# Reading a nanobody interface with translation initiation factor IF-1

Our starting design is a 116-residue nanobody modelled against translation initiation factor IF-1 from Synechococcus sp.

Target sequence: MSKEDAIEMEGVVTESLPNAMFRVDLDNGFNVLAHISGKIRRNYIKILPGDRVKVELSPYDLNKGRITYRLKKK

Starting design: QLQLVESGGGLVQAGGSLRLSCTASGSAIVMGWFRQGPGKEREFVAVINVGNGGTYYVDSVKGRFTISRDNAKNTLYLQMNSLKSEDTAVYYCAAQVSYKGKLDYWGKGTRVTVSS

Predicted starting complex, target first:
Amino acid sequence: MSKEDAIEMEGVVTESLPNAMFRVDLDNGFNVLAHISGKIRRNYIKILPGDRVKVELSPYDLNKGRITYRLKKK
Amino acid sequence: QLQLVESGGGLVQAGGSLRLSCTASGSAIVMGWFRQGPGKEREFVAVINVGNGGTYYVDSVKGRFTISRDNAKNTLYLQMNSLKSEDTAVYYCAAQVSYKGKLDYWGKGTRVTVSS
Repeated sequence: MSKEDAIEMEGVVTESLPNAMFRVDLDNGFNVLAHISGKIRRNYIKILPGDRVKVELSPYDLNKGRITYRLKKK
Repeated sequence: QLQLVESGGGLVQAGGSLRLSCTASGSAIVMGWFRQGPGKEREFVAVINVGNGGTYYVDSVKGRFTISRDNAKNTLYLQMNSLKSEDTAVYYCAAQVSYKGKLDYWGKGTRVTVSS
């Protein structure tokens, strides 16, 4: 995935899946299957259902994404 | 198999507006706009989820461009306001027809030139 084509959306994790995969309901109505980024893995950040996250996607494949940041719930 | 035909491109002065149209020959679940400027790689502009109306825009067009769809006419629109010279590009309509696919269907593009 090229950096120039990456788009970033926010959403809520709805389901944890095997192999560090997650279902995420994005705020704009897209639902994606996401894996964790290397940053999330290197920092031992645990992702759980209900967490608010930033997800990076390719605009050419809007069914898949990469979780890049766990946001604090306000 | 799905055919996409763009229209509405042309020459416009900076600060002006254009509306692009894209007529689809069949149903899609996601539709969007991409553009390719002179000497540049193709870039994402905007996308709409046909089922629920959810949209997403690249930051450079937020507040200036609006993506919309007329379901009865199977037509995708891009309303482009406050046009800038950097918006000069060939604009492409793209579509995804199934959840297992990607944006696999593309139009031939419509040219937009923004003069200063």

All structures and outcomes here are computed predictions, untested by experiment. Numbering is sequential along each chain, not by an antibody scheme.

The nanobody sits across a patch of strands and a loop. On the strands, binder Val30, Val47 and Asn49 gather around target Phe30, while binder Tyr56 lies over target Ile7, Glu8 and Met9. At the loop, binder Phe34 and Trp106 meet target Tyr60, and the binder segment from Tyr99 to Leu103 runs alongside target Tyr60 to Asn63. Each round is compared with the parent, the best design up to that point.

## Round 1: G51D/K102P/L103M

Binder Gly51 has no stable contact, Lys102 rests on target Asp61, and binder Leu103 shares a backbone hydrogen bond with target Tyr60. The likely effect of these mutations is that predicted binding gets neither stronger nor weaker, so the parent stays. Both contacts survive, and binder Met103 adds packing against target Tyr60. At target Asn63, binder Tyr99 gains contact while Gly101 loses a hydrogen bond, so gains and losses may cancel.

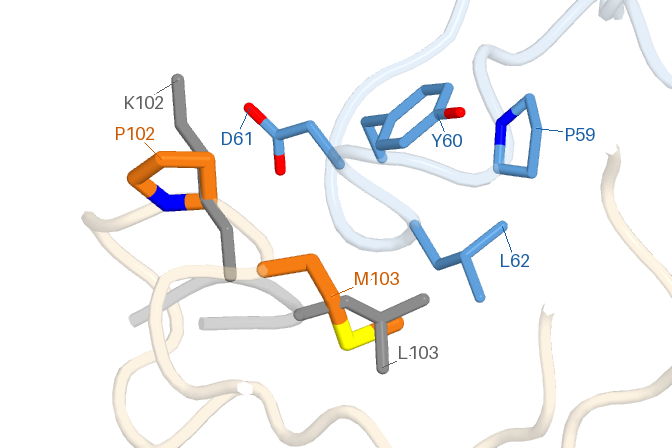
L103M and K102P beside target Pro59 to Leu62, with old side chains gray, new ones orange and target residues blue. These views use one predicted model apiece and draw its polar contacts as dashes; the discussion ignores those that don't recur across predictions.

## Round 2: I48F/T55Q

Binder Ile48 grazes target Phe30, and the backbone of binder Thr55 hydrogen-bonds to target Asn28. Here is the call for I48F/T55Q: predicted binding is sharply down. The variant has no reliable placement on the target, so contacts cannot tell us which mutation is responsible.

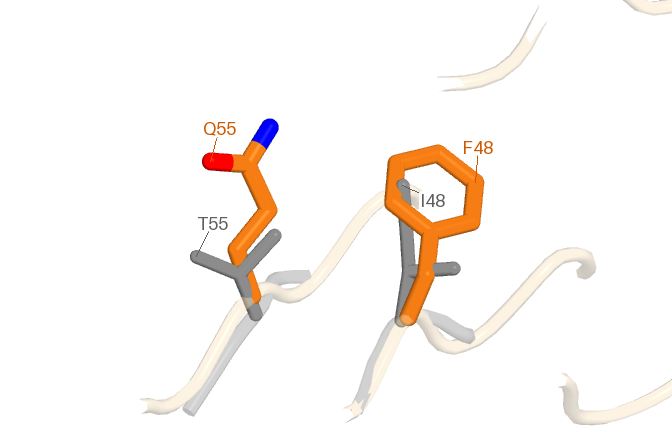
T55Q and I48F laid onto the parent's pose, with no target residue near enough to draw.

## Round 3: I29L

Binder Ile29 makes no lasting contact with the target. The I29L substitution is predicted to reduce affinity. No dependable pose emerges, leaving the cost of this small change in branching unexplained.

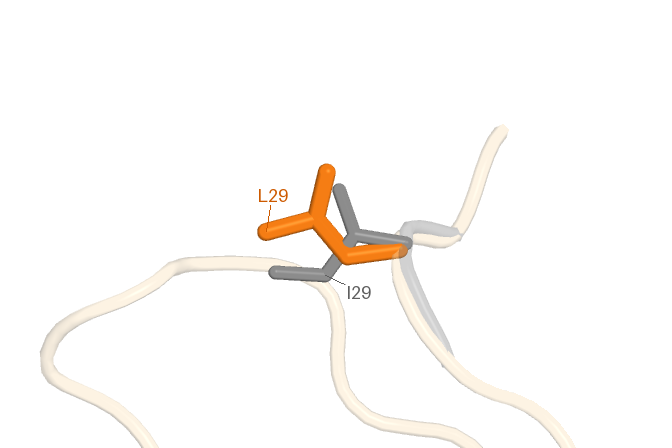
I29L laid onto the parent's pose, with no target residue in drawing range.

## Round 4: V30H/N49E

Binder Val30 and Asn49 both lie against target Phe30. The V30H/N49E variant's modelled affinity is higher than the parent's, and it becomes the new parent. Both new side chains keep that contact, and binder His30 also reaches target Leu62, although binder Gly101 loses its bond to target Asn63. A flat histidine ring may cover this hydrophobic patch better than valine, but this round cannot separate the two mutations.

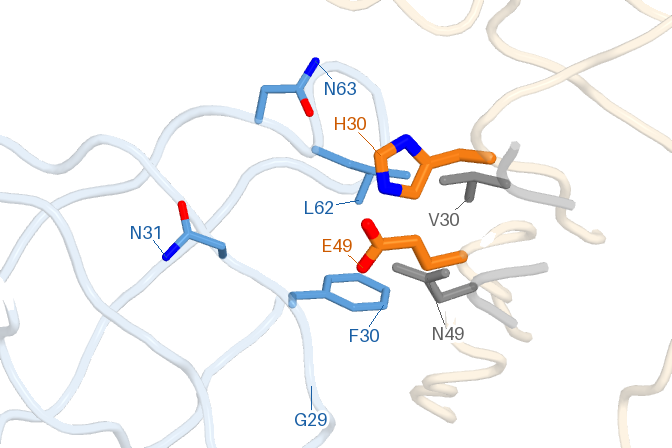
V30H and N49E with target Gly29, Phe30, Asn31, Leu62 and Asn63.

## Round 5: I29K/V47L/K102H

Binder Ile29 now brushes target Asn63, binder Val47 contacts target Phe30 and Leu62, and binder Lys102 meets target Asp61. The expected effect of this trio is that binding gets much weaker. The complex is too uncertain to read. Leucine may crowd the space that valine fills, though either companion mutation could contribute.

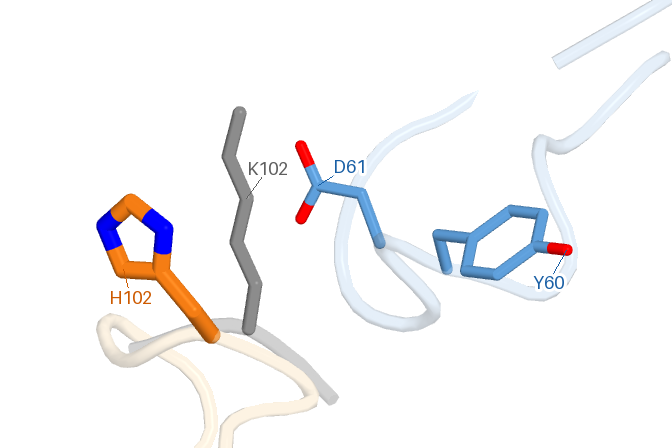
K102H laid onto the parent's pose, near target Tyr60 and Asp61.

## Round 6: H30N/V47I/S98H

Binder His30 and Val47 share target Phe30 and Leu62, while binder Ser98 just reaches target Asn63. The call here is that predicted binding is far down. No trustworthy pose results. Altering both side chains on the same hydrophobic patch plausibly spoils the fit, but S98H cannot be cleared.

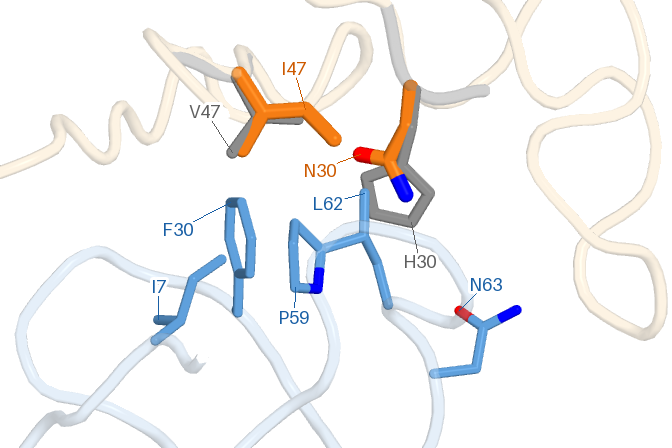
H30N and V47I laid onto the parent's pose, with target Ile7, Phe30, Pro59, Leu62 and Asn63.

## Round 7: I29L

Binder Ile29, lightly touching target Asn63, again becomes leucine, now alongside His30 and Glu49. The substitution is predicted to be roughly neutral for affinity and is not kept. Leu29 touches just as lightly, while binder Gln96 gains a hydrogen bond to the target Leu62 backbone and the binder Ser98 backbone gains one to target Asn63. Notice that extra bonds need not improve a design, and that the same mutation fares differently on a different parent.

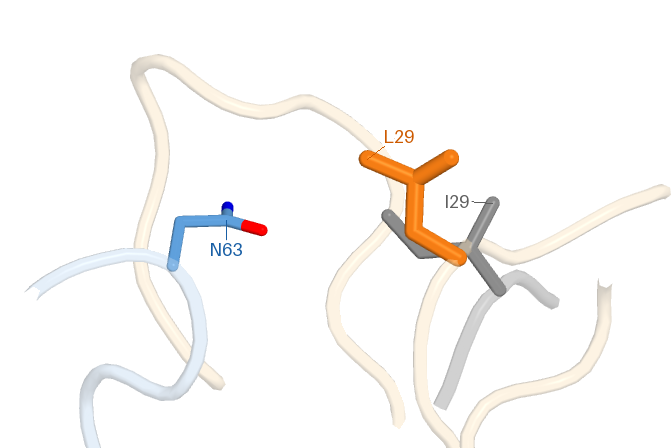
I29L beside target Asn63.

## Round 8: H30R/E49N/K102P

Binder His30 covers target Phe30 and Leu62, binder Glu49 adjoins target Phe30, and binder Lys102 leans on target Asp61. This variant's computed affinity seems far lower than the parent's. Its placement is unresolved. Since K102P appears in the neutral variant of round 1, suspicion leans toward the other mutations, especially the long, charged arginine facing a hydrophobic patch.

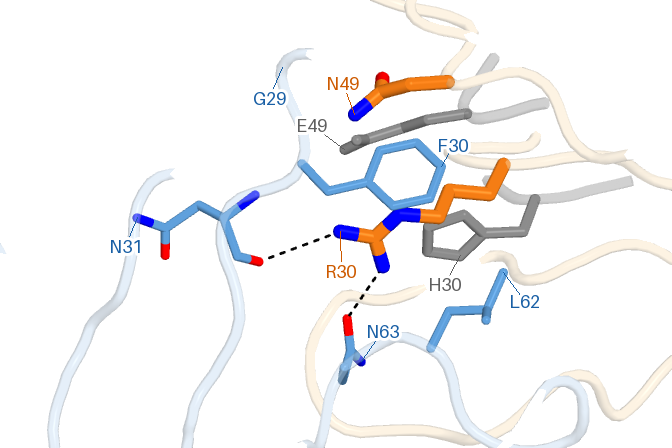
H30R and E49N with target Gly29, Phe30, Asn31, Leu62 and Asn63.

## Round 9: E49G/N52D/Y56W

Binder Glu49 contacts target Phe30, and binder Asn52 hydrogen-bonds to the target Gly29 backbone. Binder Tyr56 covers target Ile7 and Met9 and bonds to the target Glu8 backbone. The predicted effect of replacing all three is that binding gets much weaker. With no credible pose, we can only reason from chemistry: glycine removes a side chain, aspartate lacks asparagine's hydrogen-bond donor, and tryptophan needs more room.

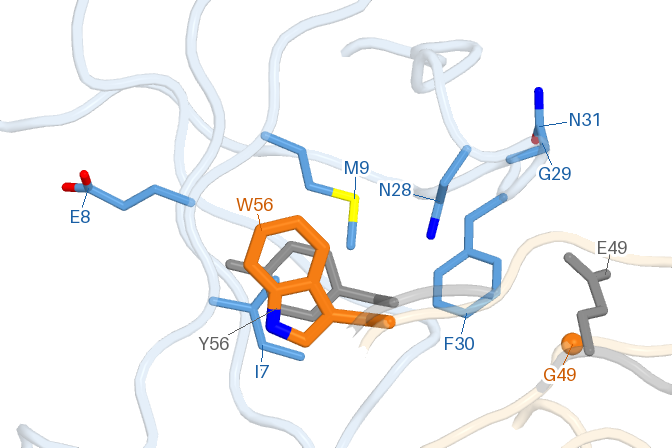
Y56W and E49G with target Ile7 to Met9 and Asn28 to Asn31.

## Round 10: I29L/Y99M/K100S

Binder Ile29 skims target Asn63, the binder Tyr99 backbone bonds to that same residue, and binder Lys100 has no regular partner. Here is the call: predicted binding is up, and all three mutations carry forward.

Binder Met99 keeps the backbone bond and also nestles against target Asn63, while binder Leu29 and Ser100 stay peripheral. The hydrogen bonds of round 7 return, joined by one from binder Gln96 to target Asp61. Flexible methionine may help the loops settle together. I29L alone is neutral on this background, but we cannot divide the credit between Y99M and K100S.

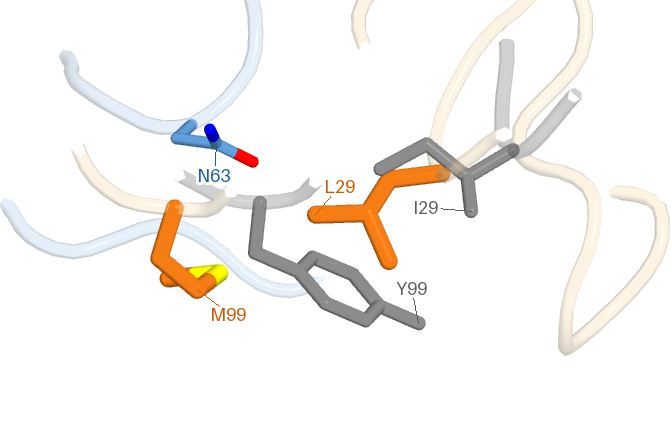
Y99M and I29L beside target Asn63.

## Round 11: V47W/I48L/Y56L

Binder Val47 sits against target Phe30 and Leu62, binder Ile48 grazes target Phe30, and binder Tyr56 spans target Ile7 and Met9. The triple substitution is expected to reduce affinity greatly. No convincing complex forms in the model. Tryptophan may be too large for valine's site, and leucine may be a poor substitute for tyrosine's broad ring.

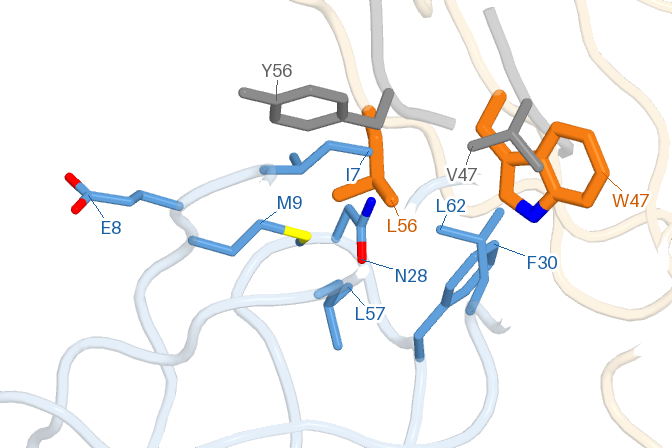
Y56L and V47W with target residues including Ile7, Met9, Phe30 and Leu62.

## Round 12: V47L/E49D/L103R

Binder Val47 and Glu49 flank target Phe30, with the valine also touching target Leu62 and the glutamate now bonding to the target Asn31 backbone. Binder Leu103 holds target Tyr60 through packing and a backbone bond. The variant's predicted affinity is far below the parent's. Its contacts cannot be assigned. Every variant altering binder Val47 fares badly, which suggests a tight site, although none changes it alone.

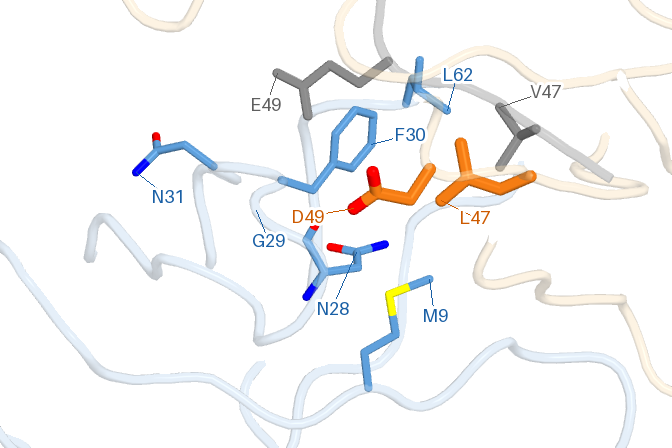
V47L and E49D with target Met9, Asn28 to Asn31 and Leu62.

## Round 13: G54W

Binder Gly54 makes only glancing contact with target Asn28 and Phe30. The expected effect of G54W is that binding gets weaker. Tryptophan reaches target Ile7, Met9 and Asn28, but binder Val47 leaves target Phe30, and binder Asn52 and Thr55 lose their bonds to target Gly29 and Asn28. Binder Glu43 also approaches the like-charged target Glu4. The bulky ring apparently gains its contacts by shifting the rest of the interface.

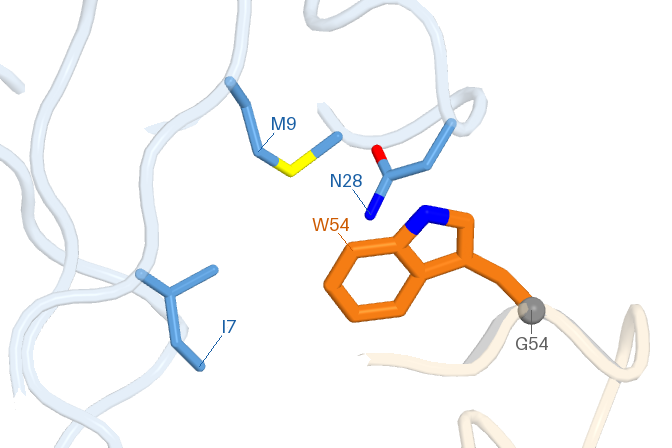
G54W with target Ile7, Met9 and Asn28, the parent laid onto the variant's pose.

## Round 14: I48W/Y56R

Binder Ile48 lies at the fringe of target Phe30, and binder Tyr56 rests on target Ile7 and Met9. The call for this pair is that modelled binding is steeply down. The pose is uncertain. Arginine probably suits those nonpolar partners poorly, and tryptophan may disturb the nanobody's own packing.

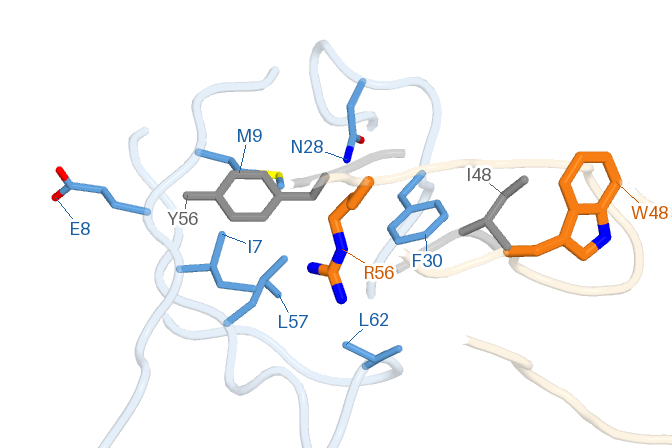
Y56R and I48W with target residues including Ile7, Glu8, Met9 and Phe30.

## Round 15: K102M

Binder Lys102 lies along target Asp61. The K102M substitution is about neutral for predicted affinity, so lysine stays. Methionine keeps that contact and adds target Tyr60, suggesting that a positive charge is dispensable here.

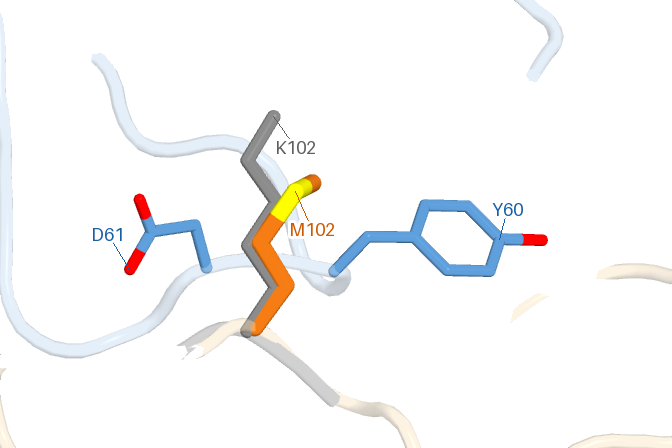
K102M beside target Tyr60 and Asp61.

## Round 16: E49N

Binder Glu49 contacts target Phe30 and bonds to the target Asn31 backbone, and this mutation restores the starting residue. The E49N variant's computed affinity is higher than the parent's, and it takes over as parent. Asparagine keeps the packing but loses the bond, so contacts alone do not explain the gain. A neutral amide may be cheaper to bury beside an aromatic ring than a carboxylate. This also hints that V30H drives the gain in round 4.

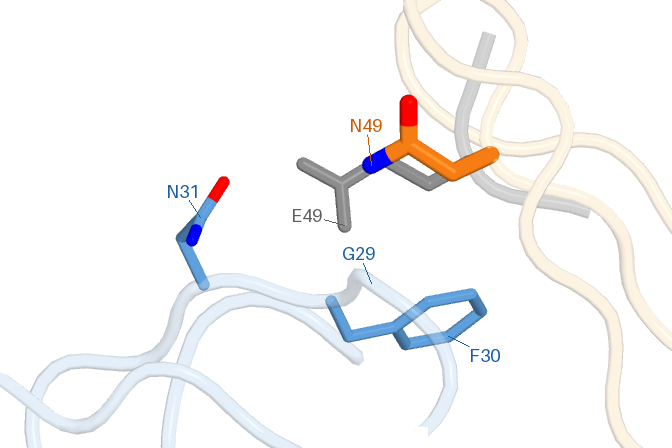
E49N with target Gly29, Phe30 and Asn31.

## Round 17: N49Y/G54A

Binder Asn49 presses on target Phe30, and binder Gly54 brushes target Asn28 and Phe30. The modelled effect of N49Y/G54A is that binding gets far weaker. Both new side chains contact target Phe30, as does binder Tyr56, and the alanine also meets target Gly29. Binder His30, however, leaves Phe30 and bonds to target Asn63. The added bulk may displace histidine from a more useful position.

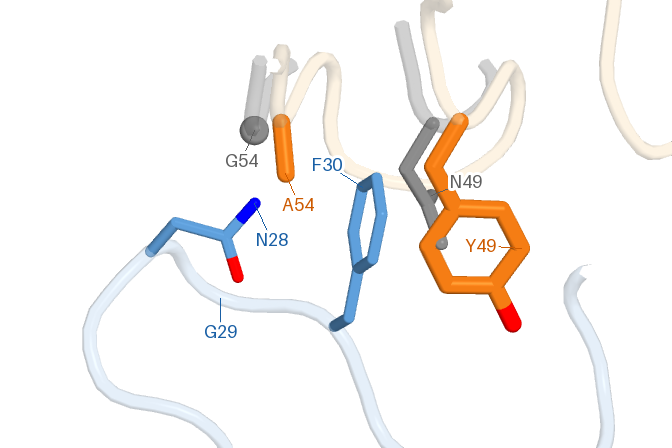
N49Y and G54A with target Asn28, Gly29 and Phe30.

## Round 18: H30N/G54I

Binder His30 bridges target Phe30 and Leu62, while binder Gly54 skirts target Asn28 and Phe30. Here is the call: expected binding is heavily down. Binder Asn30 retains only target Leu62, and binder Ile54 meets target Asn28 and Gly29. Binder Val47, Asn52 and Thr55 lose the same contacts as in round 13, suggesting that bulk at position 54 again pries this edge away, perhaps compounded by losing histidine.

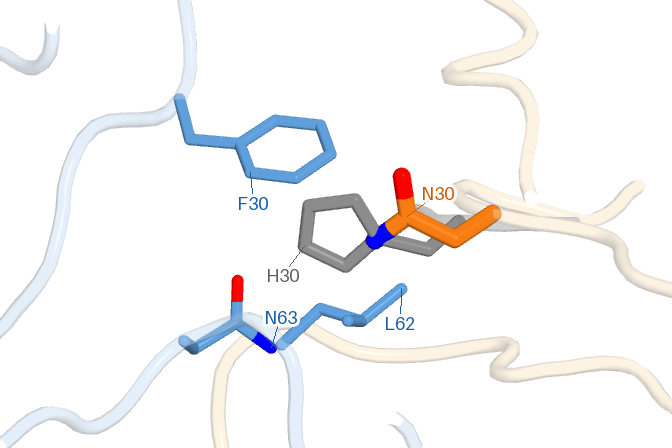
H30N with target Phe30, Leu62 and Asn63.

## What this target wants

The best design is the round 16 variant, which differs from the start by I29L/V30H/Y99M/K100S. Its predicted binding is far better than the starting design's, and its interface is modelled with moderate confidence.

Final design: QLQLVESGGGLVQAGGSLRLSCTASGSALHMGWFRQGPGKEREFVAVINVGNGGTYYVDSVKGRFTISRDNAKNTLYLQMNSLKSEDTAVYYCAAQVSMSGKLDYWGKGTRVTVSS

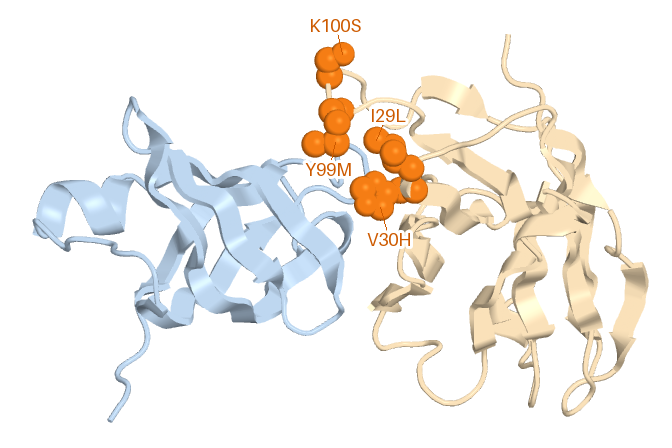
The whole final complex, with the target pale blue, the binder pale orange and side chains that differ from the start as orange spheres.

Around target Phe30 and Leu62, the predictions favor a close fit from binder His30, a compact Val47 and a neutral Asn49. They favor glycine at binder position 54, which appears to let Asn52 and Thr55 bond to target Gly29 and Asn28, and they favor keeping the binder's aromatic Tyr56 over target Ile7 and Met9.

At the target loop, the favored design sets binder Phe34, Phe44 and Trp106 around target Pro59 and Tyr60, though these aromatic residues are never varied. Binder Gln96 supplies side-chain hydrogen bonds, Ser98, Met99 and Leu103 supply backbone ones, and the last two add nonpolar packing. Binder position 102 accepts lysine or methionine.

The predictions argue against bulk at binder position 54 and against an acidic or large side chain at 49. They also disfavor enlarging binder Val47 or replacing His30, Ile48 or Tyr56. These last warnings, like the one about size at 49, rest on combined mutations and deserve more caution.